# Side-chain changes in a minibinder against YddM

The binder covers a surface of YddM, a putative bacterial helix-turn-helix transcriptional regulator, made up of the N-terminal loop, the helix that follows it, and a later helix with its lead-in loop.

Target sequence: MMTLKNPVHPGRIVKSSIEELELTVTAAAKMLNVSRSRLSNLINGKAGISPEMAVRLSKTIGSTPAFWLRLQMNYDLAEVKKPEDRIIVNPIGLQHQTTLG

Starting binder, 66 residues: MLYAGGLALELRRIPLEKGNAAFVIPVYDKNGEEIGAFSMQLDESDPDIPEKVREAMMEVIKKFLQ

Co-folded model of the target and the binder:
Amino acid sequence: MMTLKNPVHPGRIVKSSIEELELTVTAAAKMLNVSRSRLSNLINGKAGISPEMAVRLSKTIGSTPAFWLRLQMNYDLAEVKKPEDRIIVNPIGLQHQTTLG
Amino acid sequence: MLYAGGLALELRRIPLEKGNAAFVIPVYDKNGEEIGAFSMQLDESDPDIPEKVREAMMEVIKKFLQ
Repeated sequence: MMTLKNPVHPGRIVKSSIEELELTVTAAAKMLNVSRSRLSNLINGKAGISPEMAVRLSKTIGSTPAFWLRLQMNYDLAEVKKPEDRIIVNPIGLQHQTTLG
Repeated sequence: MLYAGGLALELRRIPLEKGNAAFVIPVYDKNGEEIGAFSMQLDESDPDIPEKVREAMMEVIKKFLQ
């Protein structure tokens, strides 16, 4: 899994794209066929890019749905790797373990 | 556009607040298909920005060529 340090929330990239297209948030929400509040939550980092939103973005702003989802995935993975959010699991199904010296 | 090992990488810069910027790196294969998308935030007051950006792009290339 490839992650860069300190990735940016993908909503900020959406916001920049809207601004480059010289659109208001209201106009962009109409193009995306979503409520203004839904788009506002995304560009302010309060919500992530769902697969449905990735498709809407690809049809309006551009690129591919996979591009937007990859940005979201990399951001989410970086957030869970922060030291204070350590995740402890109990592995399932291990029958053998190879010990490397 | 940076070309390495059959890949093409794009670099996009997005200004952020307080002198920071987001750098966005889409990755394309030899057929022009988008196969990766990465971003990072950097403080542009740092004089080492060009080297840090180059290092990030090289790290991305290495991950795809492994």

Binder strands 2 and 3 lie over target V8, R12, I13, S16 and F67. Strand 4 runs from target R70 and N74 to the N-terminal loop, and the binder's helix covers target M2 and L4. All structures and binding effects here are predictions, and none has been measured. Each variant is compared with the current lead, initially the starting binder.

## I14E

Carrying I14E, the binder is predicted to attach about as firmly as before. I14, on strand 2, rests against target I13 and S16. Glutamate instead hydrogen-bonds to S16 but sits near the like charge of target E20, so gain and cost may cancel. The change is not kept.

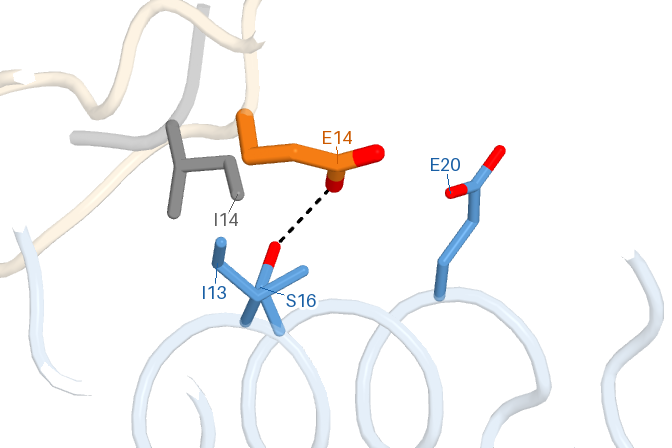
I14E, with the old side chain in gray, the new one in orange, and target I13, S16 and E20 in blue. Throughout, dashed lines are the polar contacts of just the one model drawn; the text goes by what most predictions agree on, which may be fewer bonds.

## F38V

Owing to F38V, the modelled complex weakens greatly. The F38 ring, on strand 4, lies against target M2, L4 and N74. Valine is probably too short to span that space, and the variant has no reliable placement on the target. F38 stays.

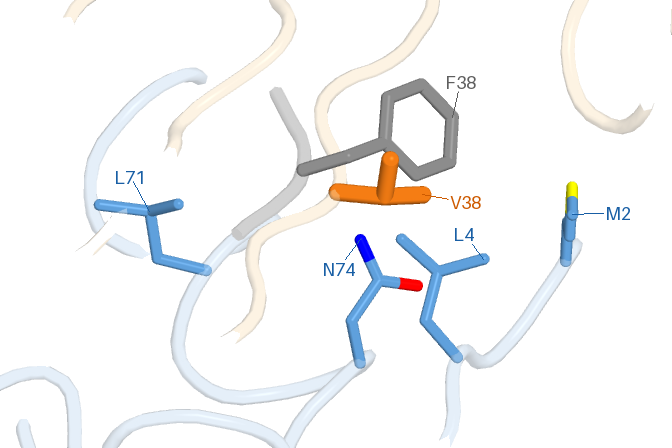
F38V beside target M2, L4, L71 and N74.

## I14Q/V60F

According to the prediction, the I14Q/V60F variant binds far worse than the current lead, and it is dropped. Glutamine puts a polar group by target I13, while phenylalanine enlarges a helix position facing target M2 and L4. Since position 14 tolerates glutamate, crowding at 60 seems the likelier cause, but no dependable structure confirms it.

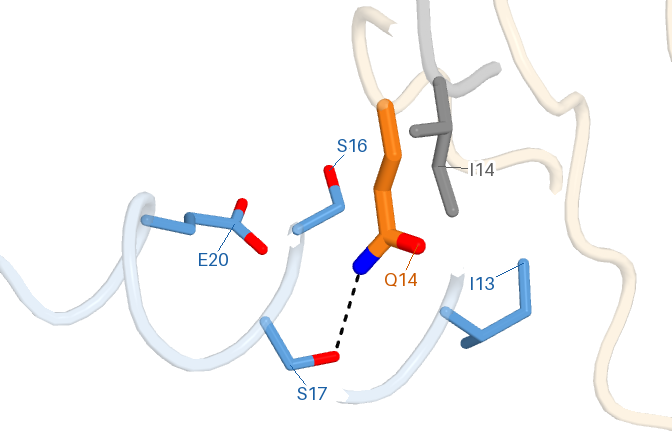
I14Q with target I13, S16, S17 and E20.

## E34I/V60W

Carrying E34I/V60W, the binder is expected to attach far less firmly, with no clear binding arrangement. Isoleucine removes the loop carboxylate that hydrogen-bonds to target S63 and T64, and tryptophan may overfill the space by target M2 and L4. The effects cannot be separated, and neither change is kept.

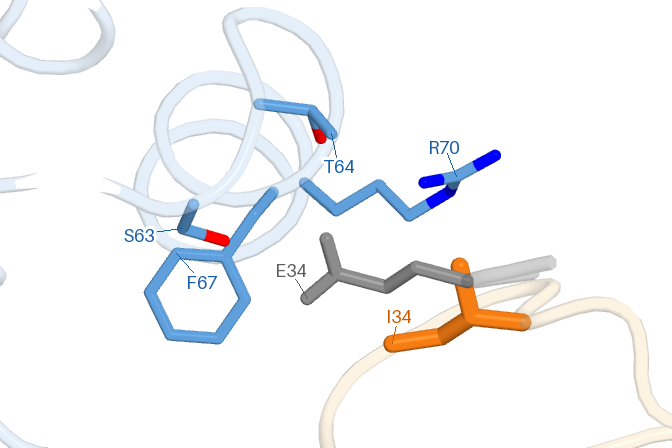
E34I laid onto the earlier design's pose, near target S63, T64, F67 and R70.

## L16Q

Owing to L16Q, the predicted complex weakens sharply and its geometry becomes uncertain. L16, on strand 2, leans on target R12. Arginine has a hydrocarbon stem below its charged tip, which leucine plausibly covers better than a polar amide does. L16 stays.

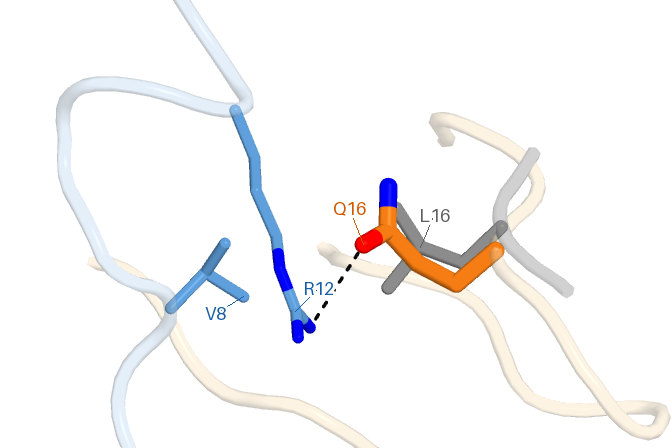
L16Q next to target V8 and R12.

## E17D/Q41E

According to the prediction, E17D/Q41E binds much like the current lead, which stays in place. On strand 2, the shorter D17 loses the salt bridge from E17 to target R12 and only grazes target K15. On strand 4, E41 forms its own bridge to R12, so the pair may amount to an even trade.

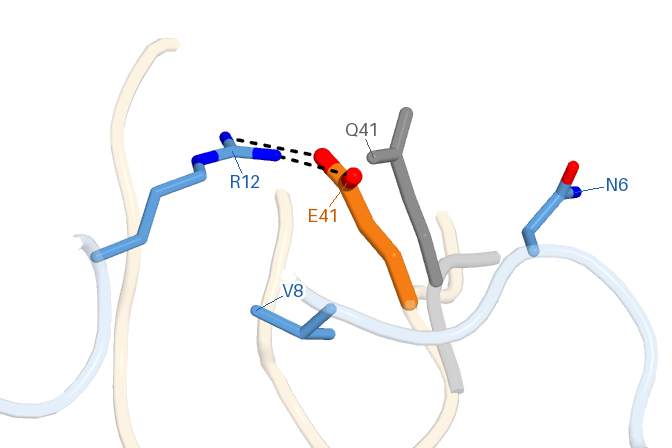
Q41E with target N6, V8 and R12.

## A22F

With A22F, the binder is computed to hold the target far less firmly. A22, on strand 3, sits directly against target V8, where there is probably room for a methyl group but not a ring. No trustworthy complex emerges, and alanine stays.

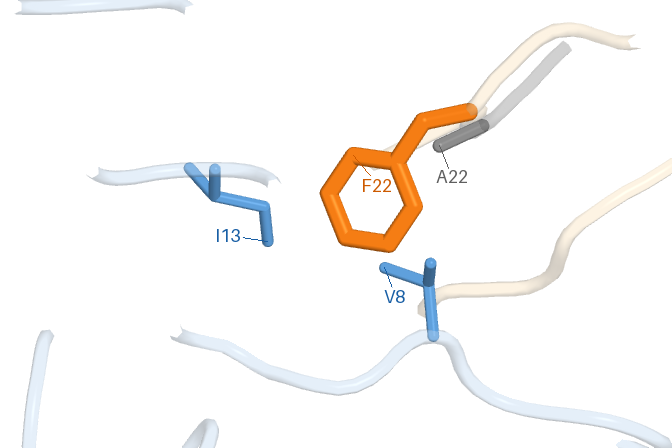
A22F overlaid on the earlier design's pose, with target V8 and I13.

## F38I

Owing to F38I, the modelled complex weakens, though less drastically than with valine. Its structure is again uncertain. Isoleucine is hydrophobic, but like valine it branches near the backbone and seems unable to replace the broad ring against target M2, L4 and N74. F38 is retained.

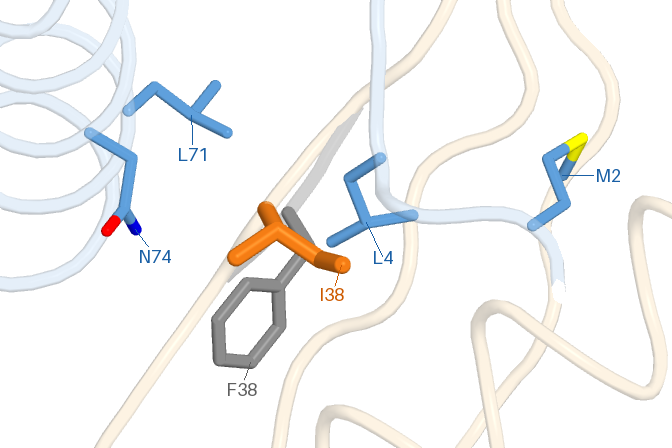
F38I among target M2, L4, L71 and N74.

## Q41E

According to the prediction, Q41E alone binds better than the current lead, and it is carried forward. Position 41 keeps its backbone hydrogen bond with target N6 and adds a salt bridge to target R12. Binder E17 shifts from R12 to a bridge with target K15, and binder L16 gains contact with target V8. Aspartate at 17 hardly reaches K15, which may explain why E17D/Q41E shows no gain.

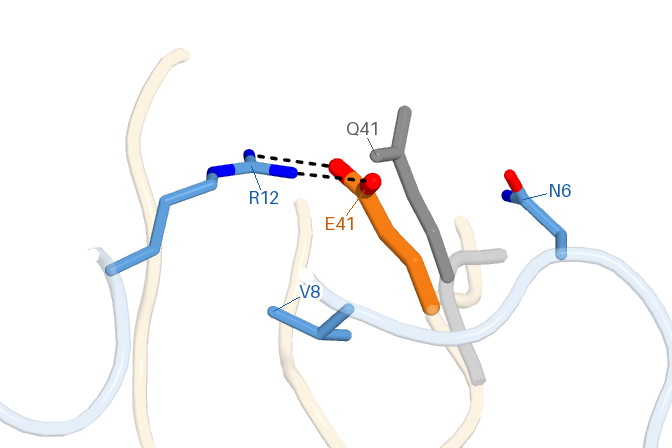
Q41E beside target N6, V8 and R12.

## I35Q/E59V

Carrying I35Q/E59V, the binder is predicted to attach far less firmly, and both changes are discarded. I35, on strand 4, only brushes target R70, while E59, on the helix, lies against target M2. These modest contacts do not explain so large a loss, and the variant gives no reliable structure to inspect.

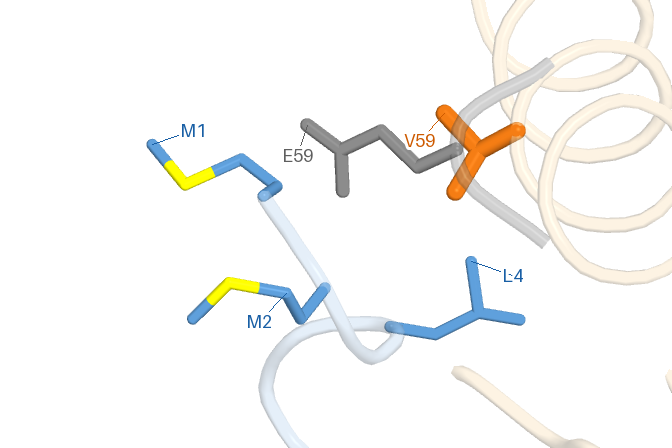
E59V near target M1, M2 and L4.

## E34Y/E59W

Owing to E34Y/E59W, the computed complex becomes much weaker and loses any well-defined arrangement. In the current lead, E34 hydrogen-bonds to target T64 and forms a salt bridge with target R70. Tyrosine gives up that charge, while tryptophan adds bulk by target M2. Either ring could fit poorly, and neither is kept.

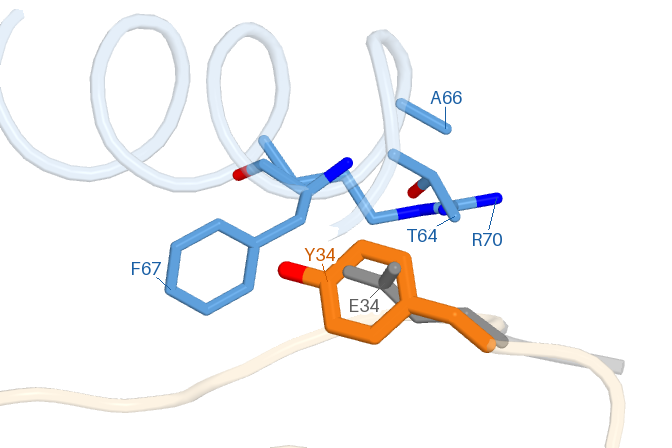
E34Y placed on the earlier design's pose, with target T64, A66, F67 and R70.

## K63Y

According to the prediction, the K63Y variant binds better than the current lead and replaces it. K63, on the helix, touches target M1. Tyrosine settles against target M2, and binder F38 regains contact with that residue. An aromatic face probably suits the flexible, nonpolar methionine better than lysine does.

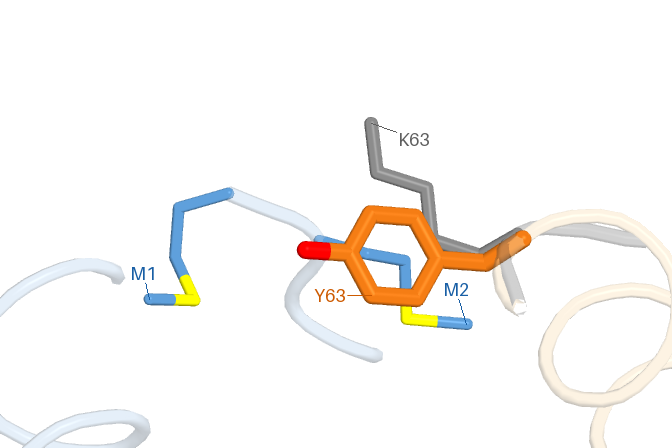
K63Y alongside target M1 and M2.

## A37Y

Carrying A37Y, the binder is expected to attach far more weakly. A37, on strand 4, nestles against target F67, R70 and L71, and its backbone hydrogen-bonds to target N74. Tyrosine likely pushes the strand away from this helix, although its placement cannot be modelled reliably. A37 stays.

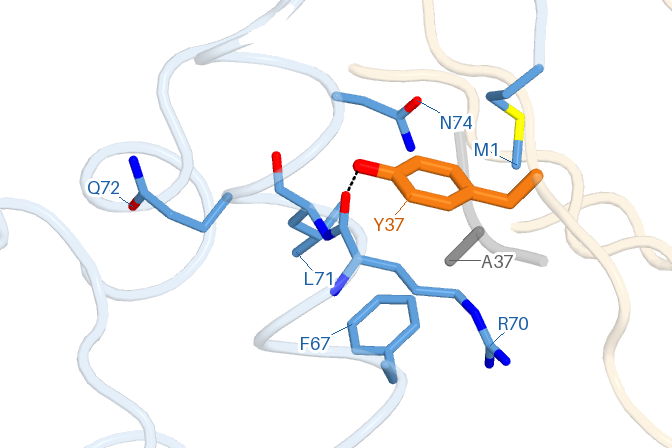
A37Y with target residues including F67, R70, L71 and N74.

## R12N/M40W

Owing to R12N/M40W, the predicted complex weakens greatly, leaving no credible binding geometry. The binder's own R12, on strand 2, skims target S63 and F67, and M40, on strand 4, meets target L4. Tryptophan may crowd the target's N-terminal loop, but asparagine could also unsettle strand 2. Both are dropped.

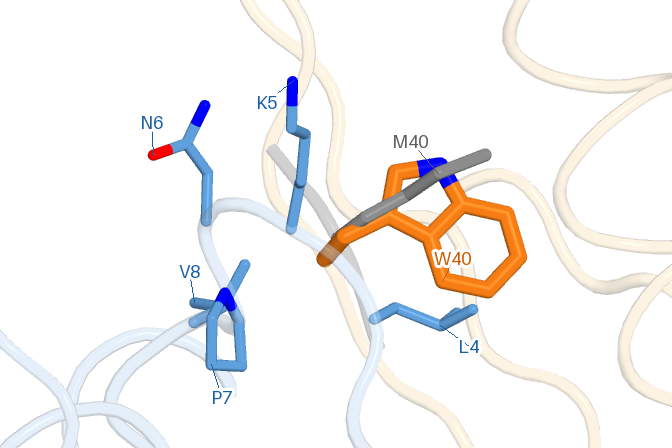
M40W laid onto the earlier design's pose, along target L4, K5, N6, P7 and V8.

## A22F on the Q41E/K63Y background

According to the prediction, A22F again binds far worse than the current lead, with no settled position on the target. The changes at 41 and 63 apparently do nothing to relieve the tight fit against target V8, so A22 remains.

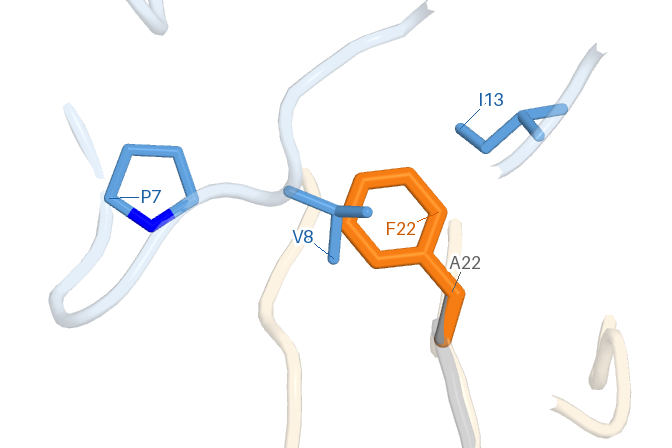
A22F superimposed on the earlier design's pose, by target P7, V8 and I13.

## G36D/V60I

Carrying G36D/V60I, the binder is predicted to attach more firmly, and both changes are kept. G36, on strand 4, scarcely reaches target R70, whereas aspartate lies against it and hydrogen-bonds to target N74. Binder E34 meanwhile loses its salt bridge to R70. On the helix, I60 makes fuller contact with target L4 than valine does, with much less bulk than phenylalanine or tryptophan. Either change, or both, could supply the gain.

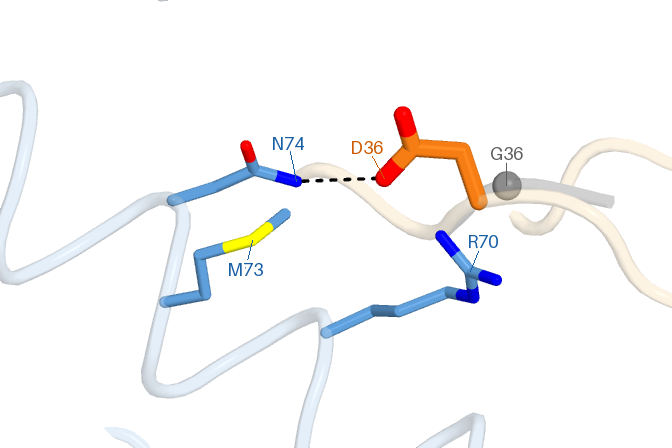
G36D with target R70, M73 and N74.

## E34L

Owing to E34L, the modelled complex strengthens, and this variant becomes the current lead. Leucine gives up the hydrogen bond to target T64, stays against target F67 and adds contact with target A66. With the bridge to target R70 already gone, this loop position seems better used covering nonpolar surface.

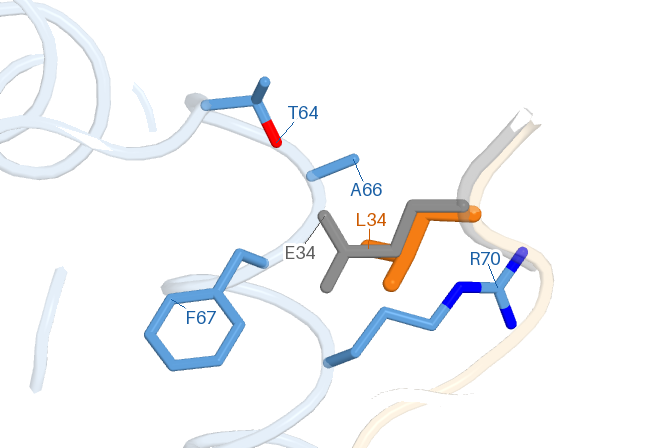
E34L beside target T64, A66, F67 and R70.

## E59R

According to the prediction, the E59R variant binds about as well as the current lead, and it is not adopted. E59 now makes only glancing contact with target M2 and L4. Arginine lies along M2 and hydrogen-bonds to the backbone of target T3, but binder I60 loses its contact with L4, possibly offsetting the benefit.

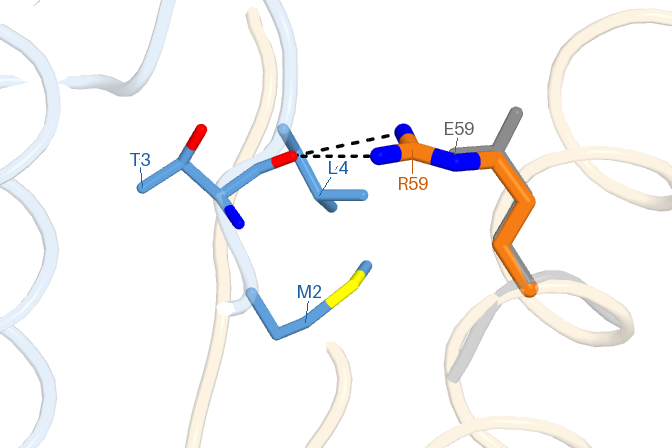
E59R near target M2, T3 and L4.

## P15K

Carrying P15K, the binder is expected to attach with roughly equal firmness. This strand 2 position hydrogen-bonds to target S16 through its backbone with either residue, which suggests that the side chain matters little. Proline stays.

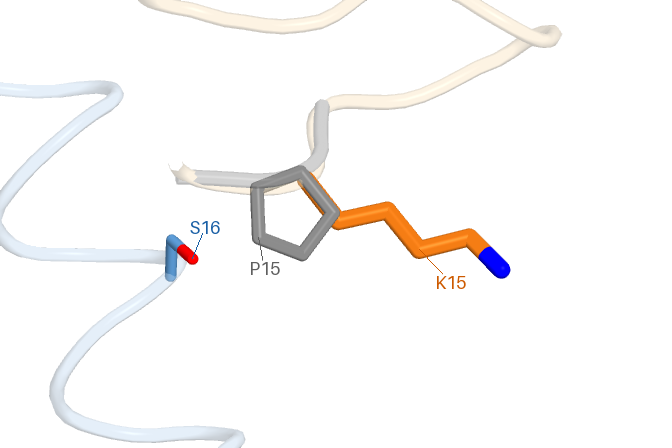
P15K next to target S16.

## E34L/G36D/Q41E/V60I/K63Y

The best design combines these five changes. It is predicted to bind far better than the starting binder, and its interface is modelled with confidence.

Final sequence: MLYAGGLALELRRIPLEKGNAAFVIPVYDKNGELIDAFSMELDESDPDIPEKVREAMMEIIKYFLQ

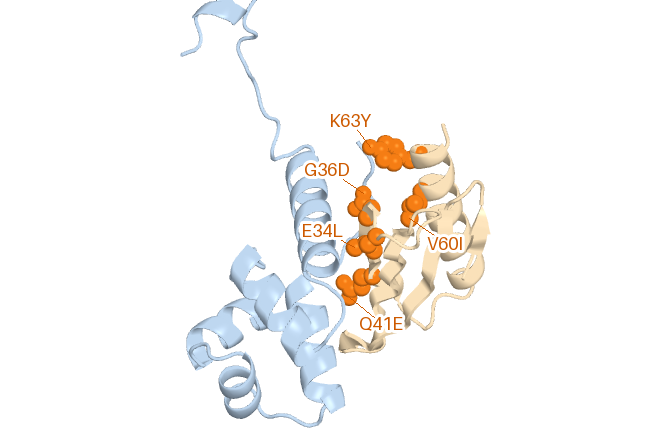
The whole final complex, with the target in pale blue, the binder in pale orange and the side chains that differ from the start as orange spheres.

## What YddM wants from a binder

The predictions favor an interface built around binder strand 4, with backbone hydrogen bonds from A37 to target N74 and from position 41 to target N6. Around target M1, M2 and L4, they favor nonpolar and aromatic cover from binder F38, M40, A56, I60 and Y63. Target R12 is best met by leucine at 16 and glutamates at 17 and 41. Along the later target helix, binder L34 covers A66 and F67, while binder D36 bonds to N74, though D36 and I60 are supported only as a pair.

The predictions argue against rings at the close-fitting alanines 22 and 37, smaller branched residues at 38, and glutamine at 16. Large aromatics at 34, 40, 59 and 60 are also suspect, although each appears only alongside another change. The single changes tried at 14, 15 and 59 make little predicted difference, even where they add a hydrogen bond.